What does a binder need to sit well on a bacterial acyl dehydratase? Our target is that enzyme, or possibly one domain of it, and our binder is a nanobody, a single antibody domain that reaches out with three loops. Everything said here about structure and binding is computed by a model; none of it has been measured. Residues are numbered sequentially along each chain, not by an antibody scheme.

Target sequence: MIDTEDNFDTLEIGMTASYSQTITDADIKSFAEISGDNNPVHIDDEFAADSQFGRRIAHGLLSSSFFSALFGTKIPGPGCVYVSQSLKFLRPIYLDDTVNASVTIKRIDKQKRRIFFNTVCTVKDKIMILGKAELYLPKKLTGGKKQDNYN

Starting design: QVQLQESGGGLVQAGGSLRVSCAASGRPIYFYDMAWFRQAPGKEREFLAAMMFLDETHYGDSVRGRFTISRDYAKNSVDLQLDGLRPEDTAVYYCAARIAEYDTFRPSDFDYWGQGTQVTVSS

In silico complex, binder last:
């Protein structure tokens, strides 16, 4: 559910949102192009075959970018501001893997309007990426301009 | 709703070792901070160890260096290896879980509890 009004008060500890995507060759090449990350372990079949991974792997940040999509479209929803993100890359995600990304609210600071999440990517129920994120949801004012609220 | 079930308790001689296990069902354990507590007769529940989301571990002072917490995502379980056991380690050992992130490890910080497993250390 997406709510463009002030939905901060609807947020609860334990709320979870998820998103799944199969990582295709086109996805990897598009991410390499826009990010500039042309490390051959992602884009060159021969190089990857000789690597410790044995096949091409997706960029860890490509898979992690799904957390941003969840934040902006599901919880906290449109208008949220990404404050911080930590990431731990535990296992490689391969070409053609289906990634499930999920975000769960762990703490809410009502005064600062900050929401703290655990962020997880899985493939076939194995944990590939773990992280923590901090988001800010600005208070929306009648009349169309945002106002930062540091209370 | 996560449900927690401890196992692996029993009778062991002083100086011995035992592994207690907490099997979680209902939800994956990566949603939770996981902890072990114990309670001896007539005493308050004592914090032993916690396994946090990003592999951070914390130990109570009385067990640091002797007990080791570990996590297995595939089995959806959290274990506590008890080494160098002493008669004063005799207690019911409890597994606990929480969603909300706290800076402390008080029993009141945890929402989900197992039924406990008895560990008895004879001299």
């Amino acid at each position: 559910m997406i709510d463009t009004e002030d939905n901060f008060d609807t947020l609860e500890i334990g709320m979870t949102a998820s998103y799944s995507q199969t990582i295709t060759d086109a996805d990897i090449k598009s991410f390499a192009e826009i990010s500039g990350d042309n490390n051959p372990v992602h884009i060159d079949d021969e190089f990857a075959a000789d690597s410790q991974f044995g096949r091409r792997i997706a960029h860890g940040l490509l898979s992690s970018s799904f957390f941003s999509a969840l934040f902006g479209t599901k919880i906290p929803g449109p208008g949220c501001v990404y404050v911080s993100q930590s990431l731990k890359f535990l296992r490689p995600i391969y070409l053609d893997d289906t990634v499930n990304a999920s975000v769960t609210i762990k703490r809410i600071d009502k005064q600062k309007r900050r929401i703290f999440f655990n962020t997880v990517c899985t493939v076939k129920d194995k944990i590939m990426i773990l992280g923590k994120a901090e988001l800010y949801l600005p208070k929306k004012l009648t009349g169309g301009k945002k106002q930062d609220n540091y209370n | 709703q996560v449900q927690l079930q401890e196992s692996g308790g029993g009778l062991v001689q002083a100086g011995g070792s035992l592994r207690v296990s907490c099997a979680a069902s209902g939800r994956p354990i990566y949603f939770y901070d996981m902890a072990w507590f114990r309670q001896a007769p007539g005493k308050e529940r004592e914090f032993l160890a916690a396994m946090m989301f990003l592999d951070e571990t914390h130990y109570g002072d009385s067990v640091r260096g002797r007990f080791t917490i570990s996590r297995d995502y595939a089995k959806n379980s959290v274990d506590l290896q008890l080494d160098g056991l002493r008669p004063e380690d005799t207690a019911v050992y409890y597994c606990a879980a929480r969603i909300a992130e706290y800076d402390t490890f008080r029993p009141s910080d945890f929402d989900y509890w197992g039924q406990g497993t008895q560990v008895t250390v004879s001299s």

How does the starting design sit? Its first loop lays Tyr30 against the target's Val120 and Ile127, while Phe31 touches Thr104 and hydrogen-bonds to Lys106 through its own backbone. In the second loop, Phe53 spreads over Asn118, Val120, Leu130, Gly131 and Lys132, Leu54 covers Leu130 and Lys132 while its backbone bonds to Lys88, and Asp55 forms a salt bridge with that same Lys88. Tyr73, in the framework, leans on Ile127. In the third loop, Ile99 and Ala100 meet Ile13, and Glu101 pairs backbone to backbone with Lys106 and forms a salt bridge with Lys132. So the target offers greasy patches edged by lysines. What happens when we change the side chains that meet them?

Begin with three substitutions together: Tyr30Val and Phe31Tyr in the first loop, Phe53Thr in the second. Is predicted binding preserved, improved or reduced? Improved, and all three are carried forward. Val30 still touches Val120 and Ile127, and its backbone now bonds to Asn118. Tyr31 gains a hydrogen bond to Ser102, plausibly because it brings a hydroxyl that phenylalanine lacks. Thr53 gives up most of Phe53's contacts, keeping Lys132, while the binder's unchanged Asp33 forms a salt bridge with Lys106. We can't say which substitution deserves the credit.

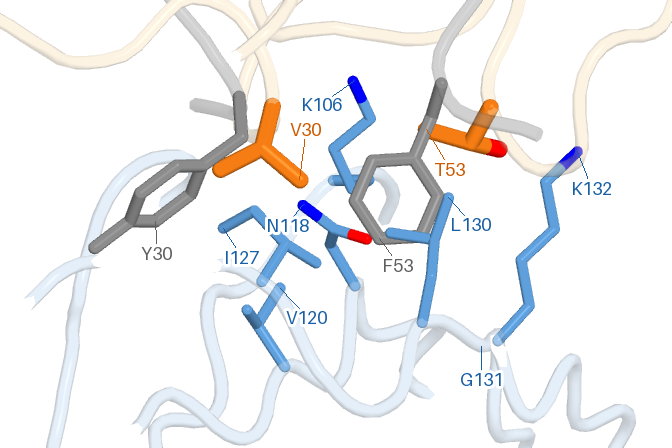
Phe53Thr and Tyr30Val, with the old side chains in gray, the new ones in orange and the target's residues, among them Asn118, Val120, Ile127 and Lys132, in blue. Throughout, dashed lines are the polar contacts of just the one model drawn; the discussion ignores those that don't recur across predictions.

Now the second loop alone. Does Leu54Met tighten or loosen the modelled complex? It tightens it, and Met54 becomes part of the best design so far. Leucine already covers Leu130, Gly131 and Lys132; methionine keeps those and adds Ser86, Leu87 and Lys88, with the backbone bond to Lys88 intact. A likely reason is that methionine is longer and more flexible, yet still greasy.

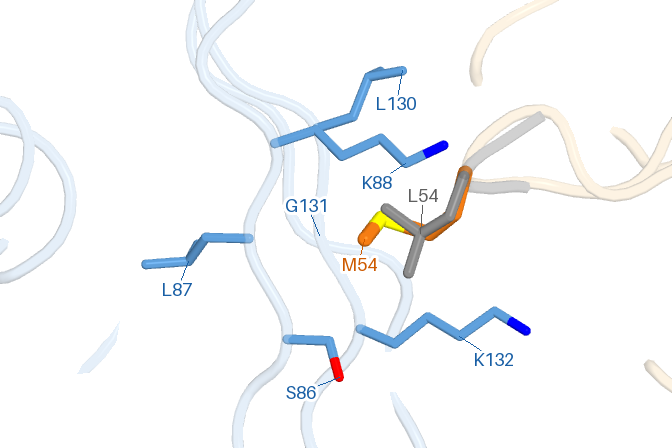
Leu54Met beside the target's Ser86, Leu87, Lys88, Leu130, Gly131 and Lys132.

How would you describe the Glu101Pro variant, in the third loop, next to the best design so far? It is predicted to bind far more weakly, so glutamate stays. Glu101 pairs with Lys106 backbone to backbone and reaches Lys132 with its charge. For proline the model offers no placement we can trust, so we can only reason from what was there. Proline carries no charge to answer a lysine, which may be part of the cost.

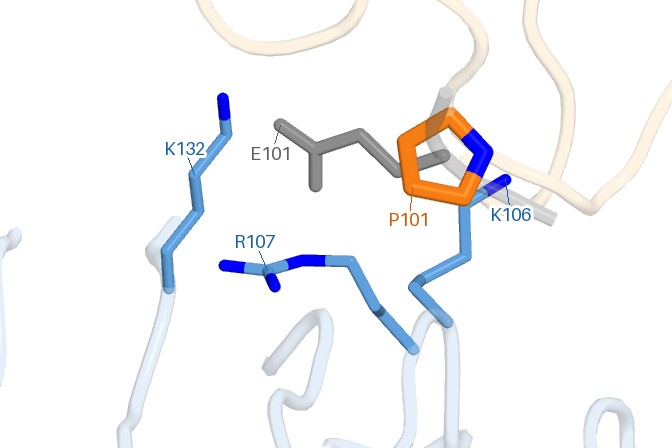
Glu101Pro near the target's Lys106, Arg107 and Lys132.

Two positions back in the same loop, how does Ile99Glu fare against the target? Far worse, by the model's reckoning, and isoleucine is kept. Ile99 bonds to Lys106 through its backbone, and its side chain lies near Ile13 and Gly14. The variant has no reliable modelled position, so its new contacts are unknown. Perhaps a charged side chain is poorly suited to a place beside greasy Ile13, even with a lysine close by.

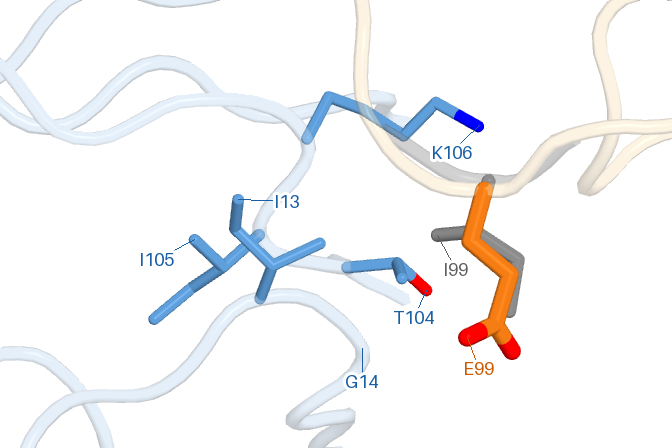
Ile99Glu near the target's Ile13, Gly14, Thr104, Ile105 and Lys106.

Suppose we put tyrosine back in the first loop and lengthen an acid in the second: Val30Tyr with Asp55Glu. Is predicted binding preserved, improved or reduced? Improved, and both substitutions are carried forward. Tyr30 keeps the backbone bond to Asn118 and the contacts with Val120 and Ile127, and adds Thr122. Asp55 had drifted almost out of reach of Lys88 and Leu130; Glu55 forms a salt bridge with the first and rests on the second, perhaps thanks to its extra length. Tyr31 gains a bond to Ser102, while Met54 loses Lys88 and Tyr73 loses Leu130. The two substitutions share the credit.

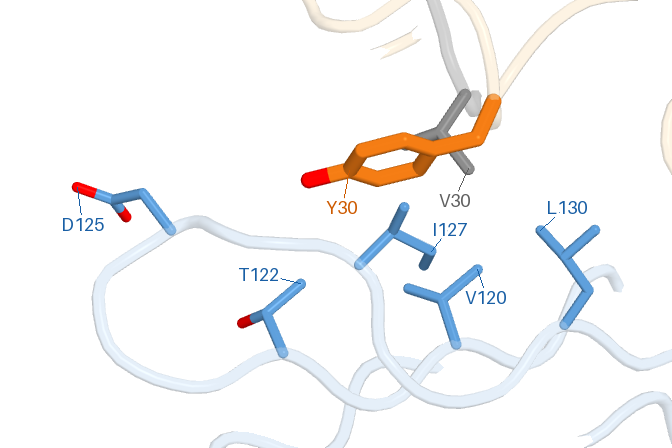
Val30Tyr beside the target's Val120, Thr122, Asp125, Ile127 and Leu130.

Next, three at once: Tyr30Trp and Tyr31Glu in the first loop, Ile99Leu in the third. Do they tighten or loosen the complex in the model? They loosen it greatly, and none is kept. Trp30 still covers Val120, Thr122 and Ile127 but loses the backbone bond to Asn118. Glu31 gives up Ser102 and Val120 for a backbone bond to Lys106, and Leu99 keeps its own backbone bond there. Arg27 gains hydrogen bonds to Gly14 and Thr16, yet the salt bridges from Asp33 to Lys106 and from Glu55 to Lys88 both disappear. Losing those paired charges may outweigh the gains, though the three substitutions can't be separated.

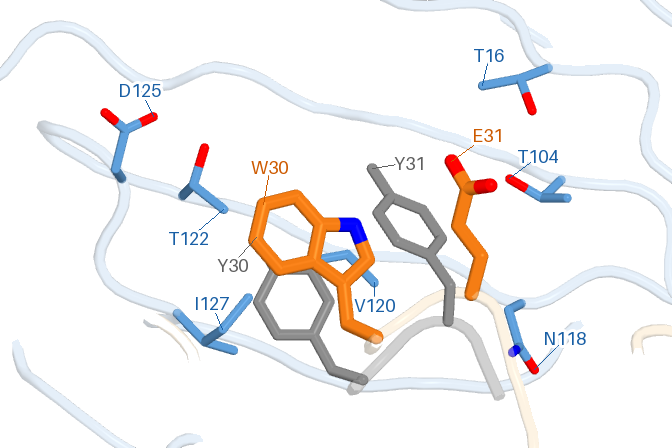
Tyr30Trp and Tyr31Glu near the target's Thr16, Thr104, Asn118, Val120, Thr122 and Ile127.

What if both first-loop tyrosines change to other aromatics, Tyr30Phe and Tyr31Trp? Described against the best design so far, this variant is expected to bind much more weakly, and both tyrosines remain. Tyr30 works against Val120, Thr122 and Ile127; Tyr31 hydrogen-bonds to Ser102 and touches Val120. The model can't place the new pair dependably. Both substitutions remove a tyrosine hydroxyl, and at position 31 that could cost the bond to Ser102, but we can't tell which change does the harm.

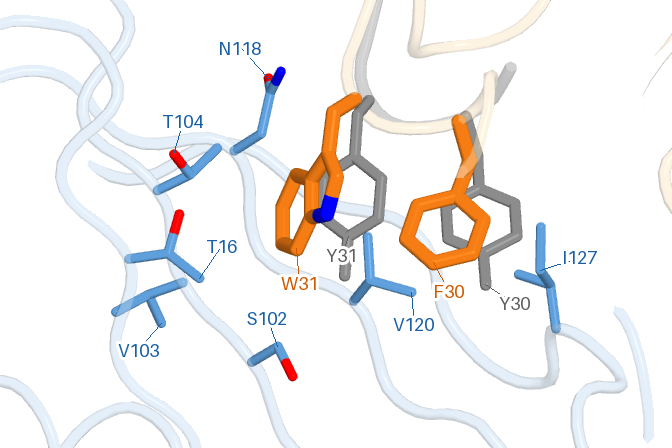
Tyr31Trp and Tyr30Phe near the target's Ser102, Thr104, Asn118, Val120 and Ile127.

Consider Tyr31Ser and Asp33Gln in the first loop, joined by Ala100Asp in the third. How does the variant fare? Much worse, as predicted, and all three are dropped. Before the change, Tyr31 serves Ser102 and Val120, Asp33 pairs its charge with Lys106, and Ala100 sits against Ile13. Afterwards no pose is dependable enough to read. Glutamine is neutral, so it can't replace aspartate's salt bridge; that may contribute, but the blame is shared.

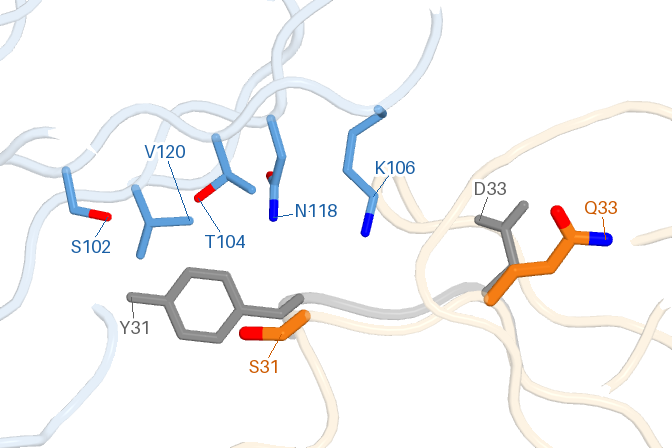
Tyr31Ser and Asp33Gln near the target's Ser102, Thr104, Lys106, Asn118 and Val120.

Back to position 54 in the second loop, with a single substitution, Met54Tyr. Is binding preserved, improved or reduced in the prediction? Sharply reduced, so methionine stays. Tyrosine still meets Ser86, Gly131 and Lys132, regains Lys88 and keeps the backbone bond there, but it loses Leu87 and Leu130. A bulky, rigid ring may suit the space between those leucines less well than a flexible chain. Even so, such a modest change in contacts doesn't fully explain so large a drop.

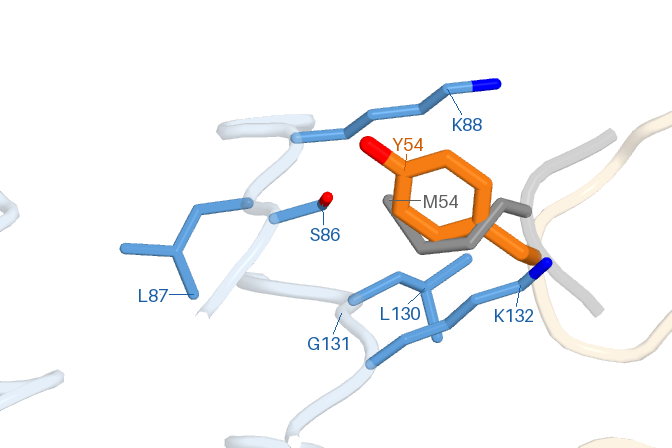
Met54Tyr beside the target's Ser86, Leu87, Lys88, Leu130, Gly131 and Lys132.

In the third loop, does Ala100Gln tighten or loosen the modelled complex? It tightens it, and Gln100 joins the best design so far. Alanine touches Ile13, and so does glutamine. The only listed gain lies elsewhere, where the binder's Arg27 now hydrogen-bonds to Thr16. Glutamine's longer side chain may cover Ile13 better, but the contacts say little about why this variant does better.

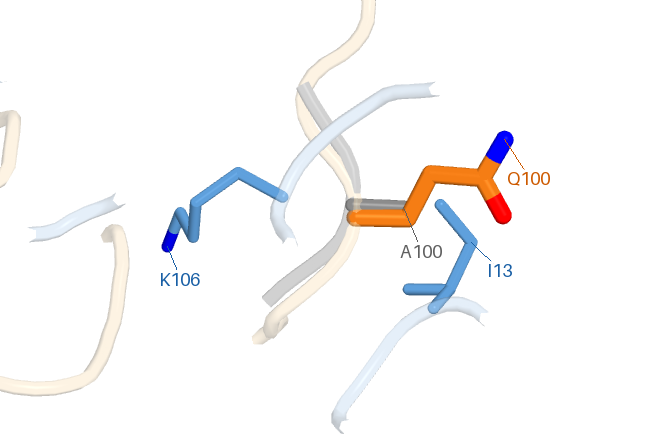
Ala100Gln near the target's Ile13 and Lys106.

What becomes of the first loop with Tyr30Arg? Set against the best design so far, the variant is predicted to bind far more weakly, and tyrosine is retained. Tyr30 lies over Val120, Thr122 and Ile127, with its backbone bonded to Asn118. No position for arginine can be read with confidence. The inference is simple: a charged side chain replaces an aromatic one on a largely greasy patch.

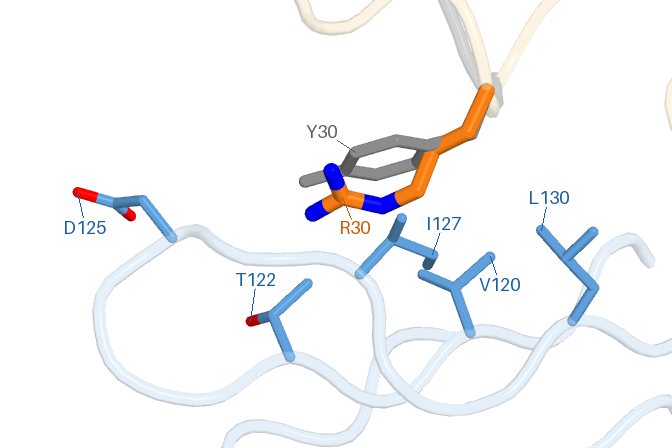
Tyr30Arg laid onto the earlier design's pose, near the target's Val120, Thr122, Asp125, Ile127 and Leu130.

Take Thr53Ser and Glu55Leu in the second loop together with Gln100Leu in the third. How does this variant fare? Far worse, the model expects, and nothing is carried forward. Thr53 touches Asn118, Glu55 pairs with Lys88 and rests on Leu130, and Gln100 meets Ile13. The variant's own arrangement is too uncertain to interpret. Leucine can't form a salt bridge with Lys88, which is one plausible cost among three changes.

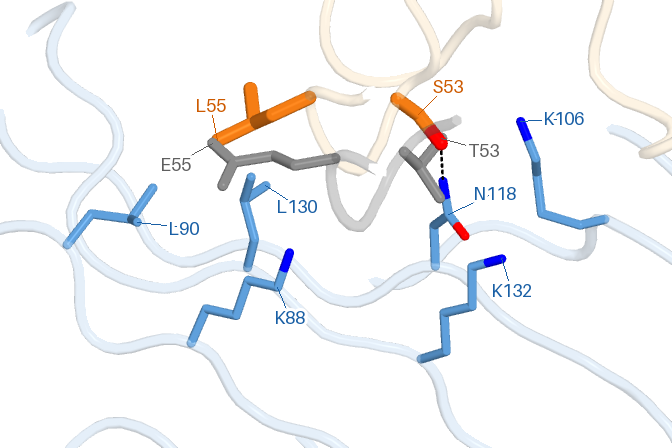
Glu55Leu and Thr53Ser near the target's Lys88, Leu90, Asn118, Leu130 and Lys132.

Now Thr53Lys in the second loop, with Ile99Leu and Gln100Phe in the third. Is predicted binding preserved, improved or reduced? Reduced, and by a lot, so all three are set aside. The contacts at stake are Thr53 with Asn118, the backbone bond from Ile99 to Lys106, and Gln100 with Ile13. Again the model gives no firm picture of what replaces them. A lysine at 53 would bring positive charge towards Lys132, which could repel it, but no single substitution can be blamed.

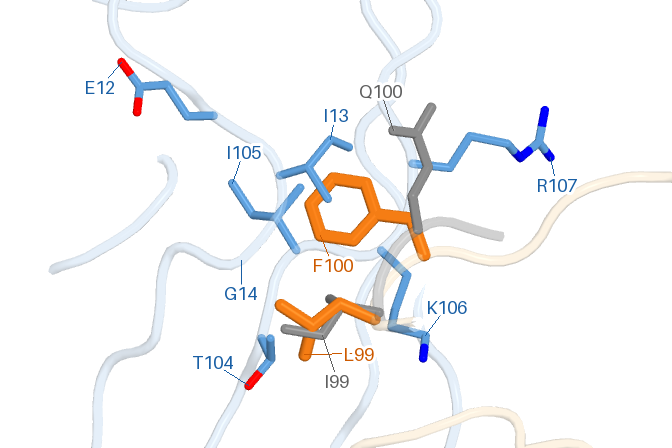
Gln100Phe and Ile99Leu laid onto the earlier design's pose, near the target's Ile13, Gly14, Thr104, Ile105 and Lys106.

Two gentle-looking changes in the second loop: Thr53Ser and Glu55Asp. Do they tighten or loosen the complex? They loosen it markedly in the model, and neither is kept. Ser53 actually gains a hydrogen bond to Asn118 and a contact with Lys132. Asp55, however, scarcely reaches Lys88 or Leu130, and the salt bridge is gone, probably because aspartate is shorter. Tyr31 trades Val120 for Thr104, Met54 regains Lys88 and Tyr73 regains Leu130. The lost salt bridge is the clearest cost, but the pair was tried only together.

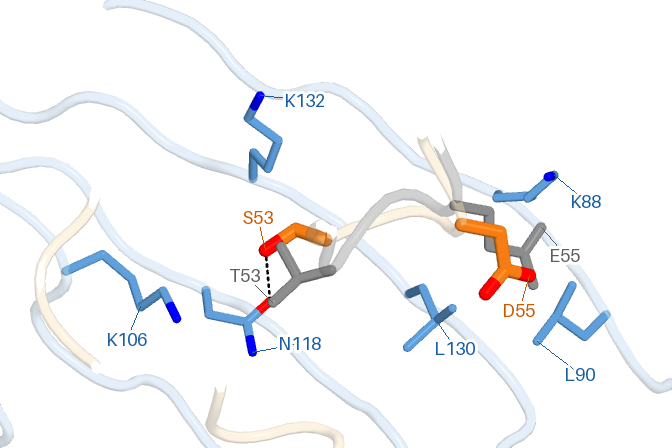
Thr53Ser and Glu55Asp near the target's Lys88, Leu90, Asn118, Leu130 and Lys132.

How does a variant with two large aromatics in the third loop, Ile99Trp and Glu101Tyr, bind compared with the best design so far? Much more weakly, according to the prediction, and both original residues stay. Each makes a backbone hydrogen bond with Lys106, and neither new side chain can be placed with confidence. Added bulk at two nearby positions may disturb the loop, though the model doesn't show how.

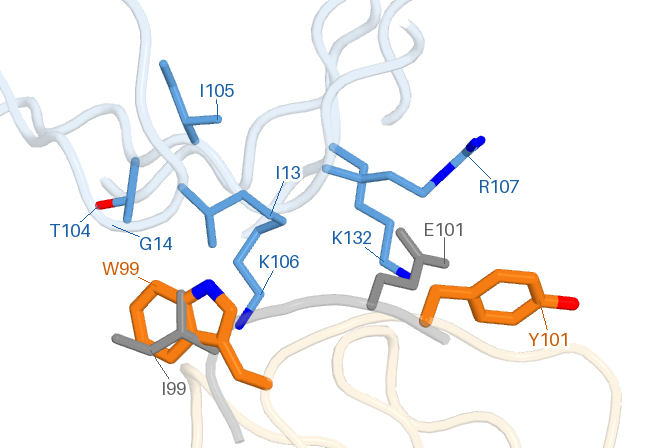
Ile99Trp and Glu101Tyr near the target's Ile13, Gly14, Ile105, Lys106 and Lys132.

Finally for this loop, Ile99Leu and Glu101Lys, accompanied by Arg27Gly in the first. How does the variant fare? Far worse in the computed ranking, and none of the three is adopted. Arg27 hydrogen-bonds to Thr16, which glycine, having no side chain, can't do. Ile99 and Glu101 both bond to Lys106 through their backbones. The new complex isn't resolved reliably, but Glu101Lys also puts a positive charge among the target's lysines, a likely source of repulsion. The separate shares remain unknown.

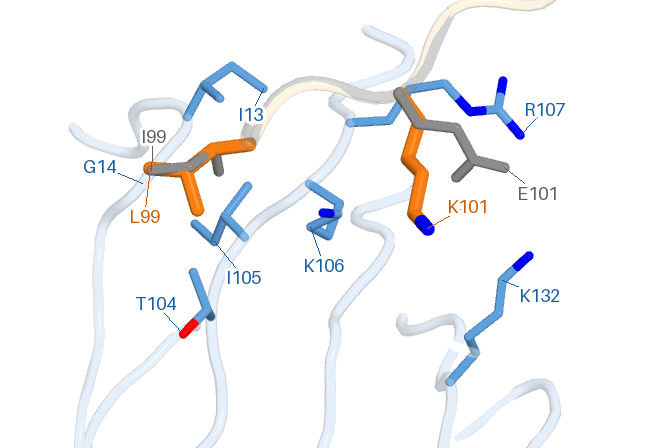
Ile99Leu and Glu101Lys laid onto the earlier design's pose, near the target's Ile13, Gly14, Lys106, Arg107 and Lys132.

Which design stands at the end? The one that gained Gln100 is the overall best, and it is predicted to be far better than the start. It differs from the starting design by Phe31Tyr, Phe53Thr, Leu54Met, Asp55Glu and Ala100Gln; position 30 has returned to tyrosine.

Final design: QVQLQESGGGLVQAGGSLRVSCAASGRPIYYYDMAWFRQAPGKEREFLAAMMTMEETHYGDSVRGRFTISRDYAKNSVDLQLDGLRPEDTAVYYCAARIQEYDTFRPSDFDYWGQGTQVTVSS

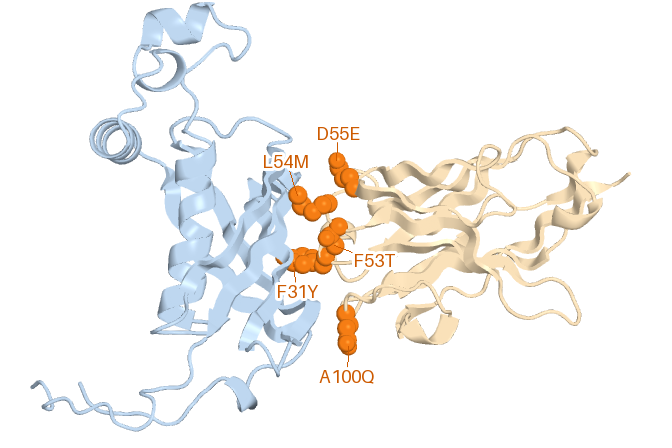
The whole final complex, with the target in pale blue, the binder in pale orange and the side chains that differ from the start as orange spheres.

So what does this target want from a binder? In the first loop, the predictions favor tyrosine at 30, over Val120, Thr122 and Ile127. Arginine fails there on its own, while phenylalanine and tryptophan fail only in company. Tyrosine also looks best at 31, near Ser102, and keeping Asp33 opposite Lys106 and Arg27 near Thr16 seems prudent, though neither was tested alone.

In the second loop, position 54 wants a long, flexible, greasy side chain: methionine beats leucine, and tyrosine does badly, each tested singly. Glutamate at 55 suits Lys88, with shorter or uncharged replacements faring poorly in combinations. Threonine at 53 belongs to the best design, but its own contribution is never isolated.

In the third loop, keep isoleucine at 99 and glutamate at 101, where Ile99Glu and Glu101Pro each do great harm alone. At 100, glutamine improves on alanine; aspartate, leucine and phenylalanine appear only in combinations that fail. Broadly, the predictions favor acids facing the target's lysines and uncharged side chains on its greasy patches, and they advise against adding positive charge at the positions tried here.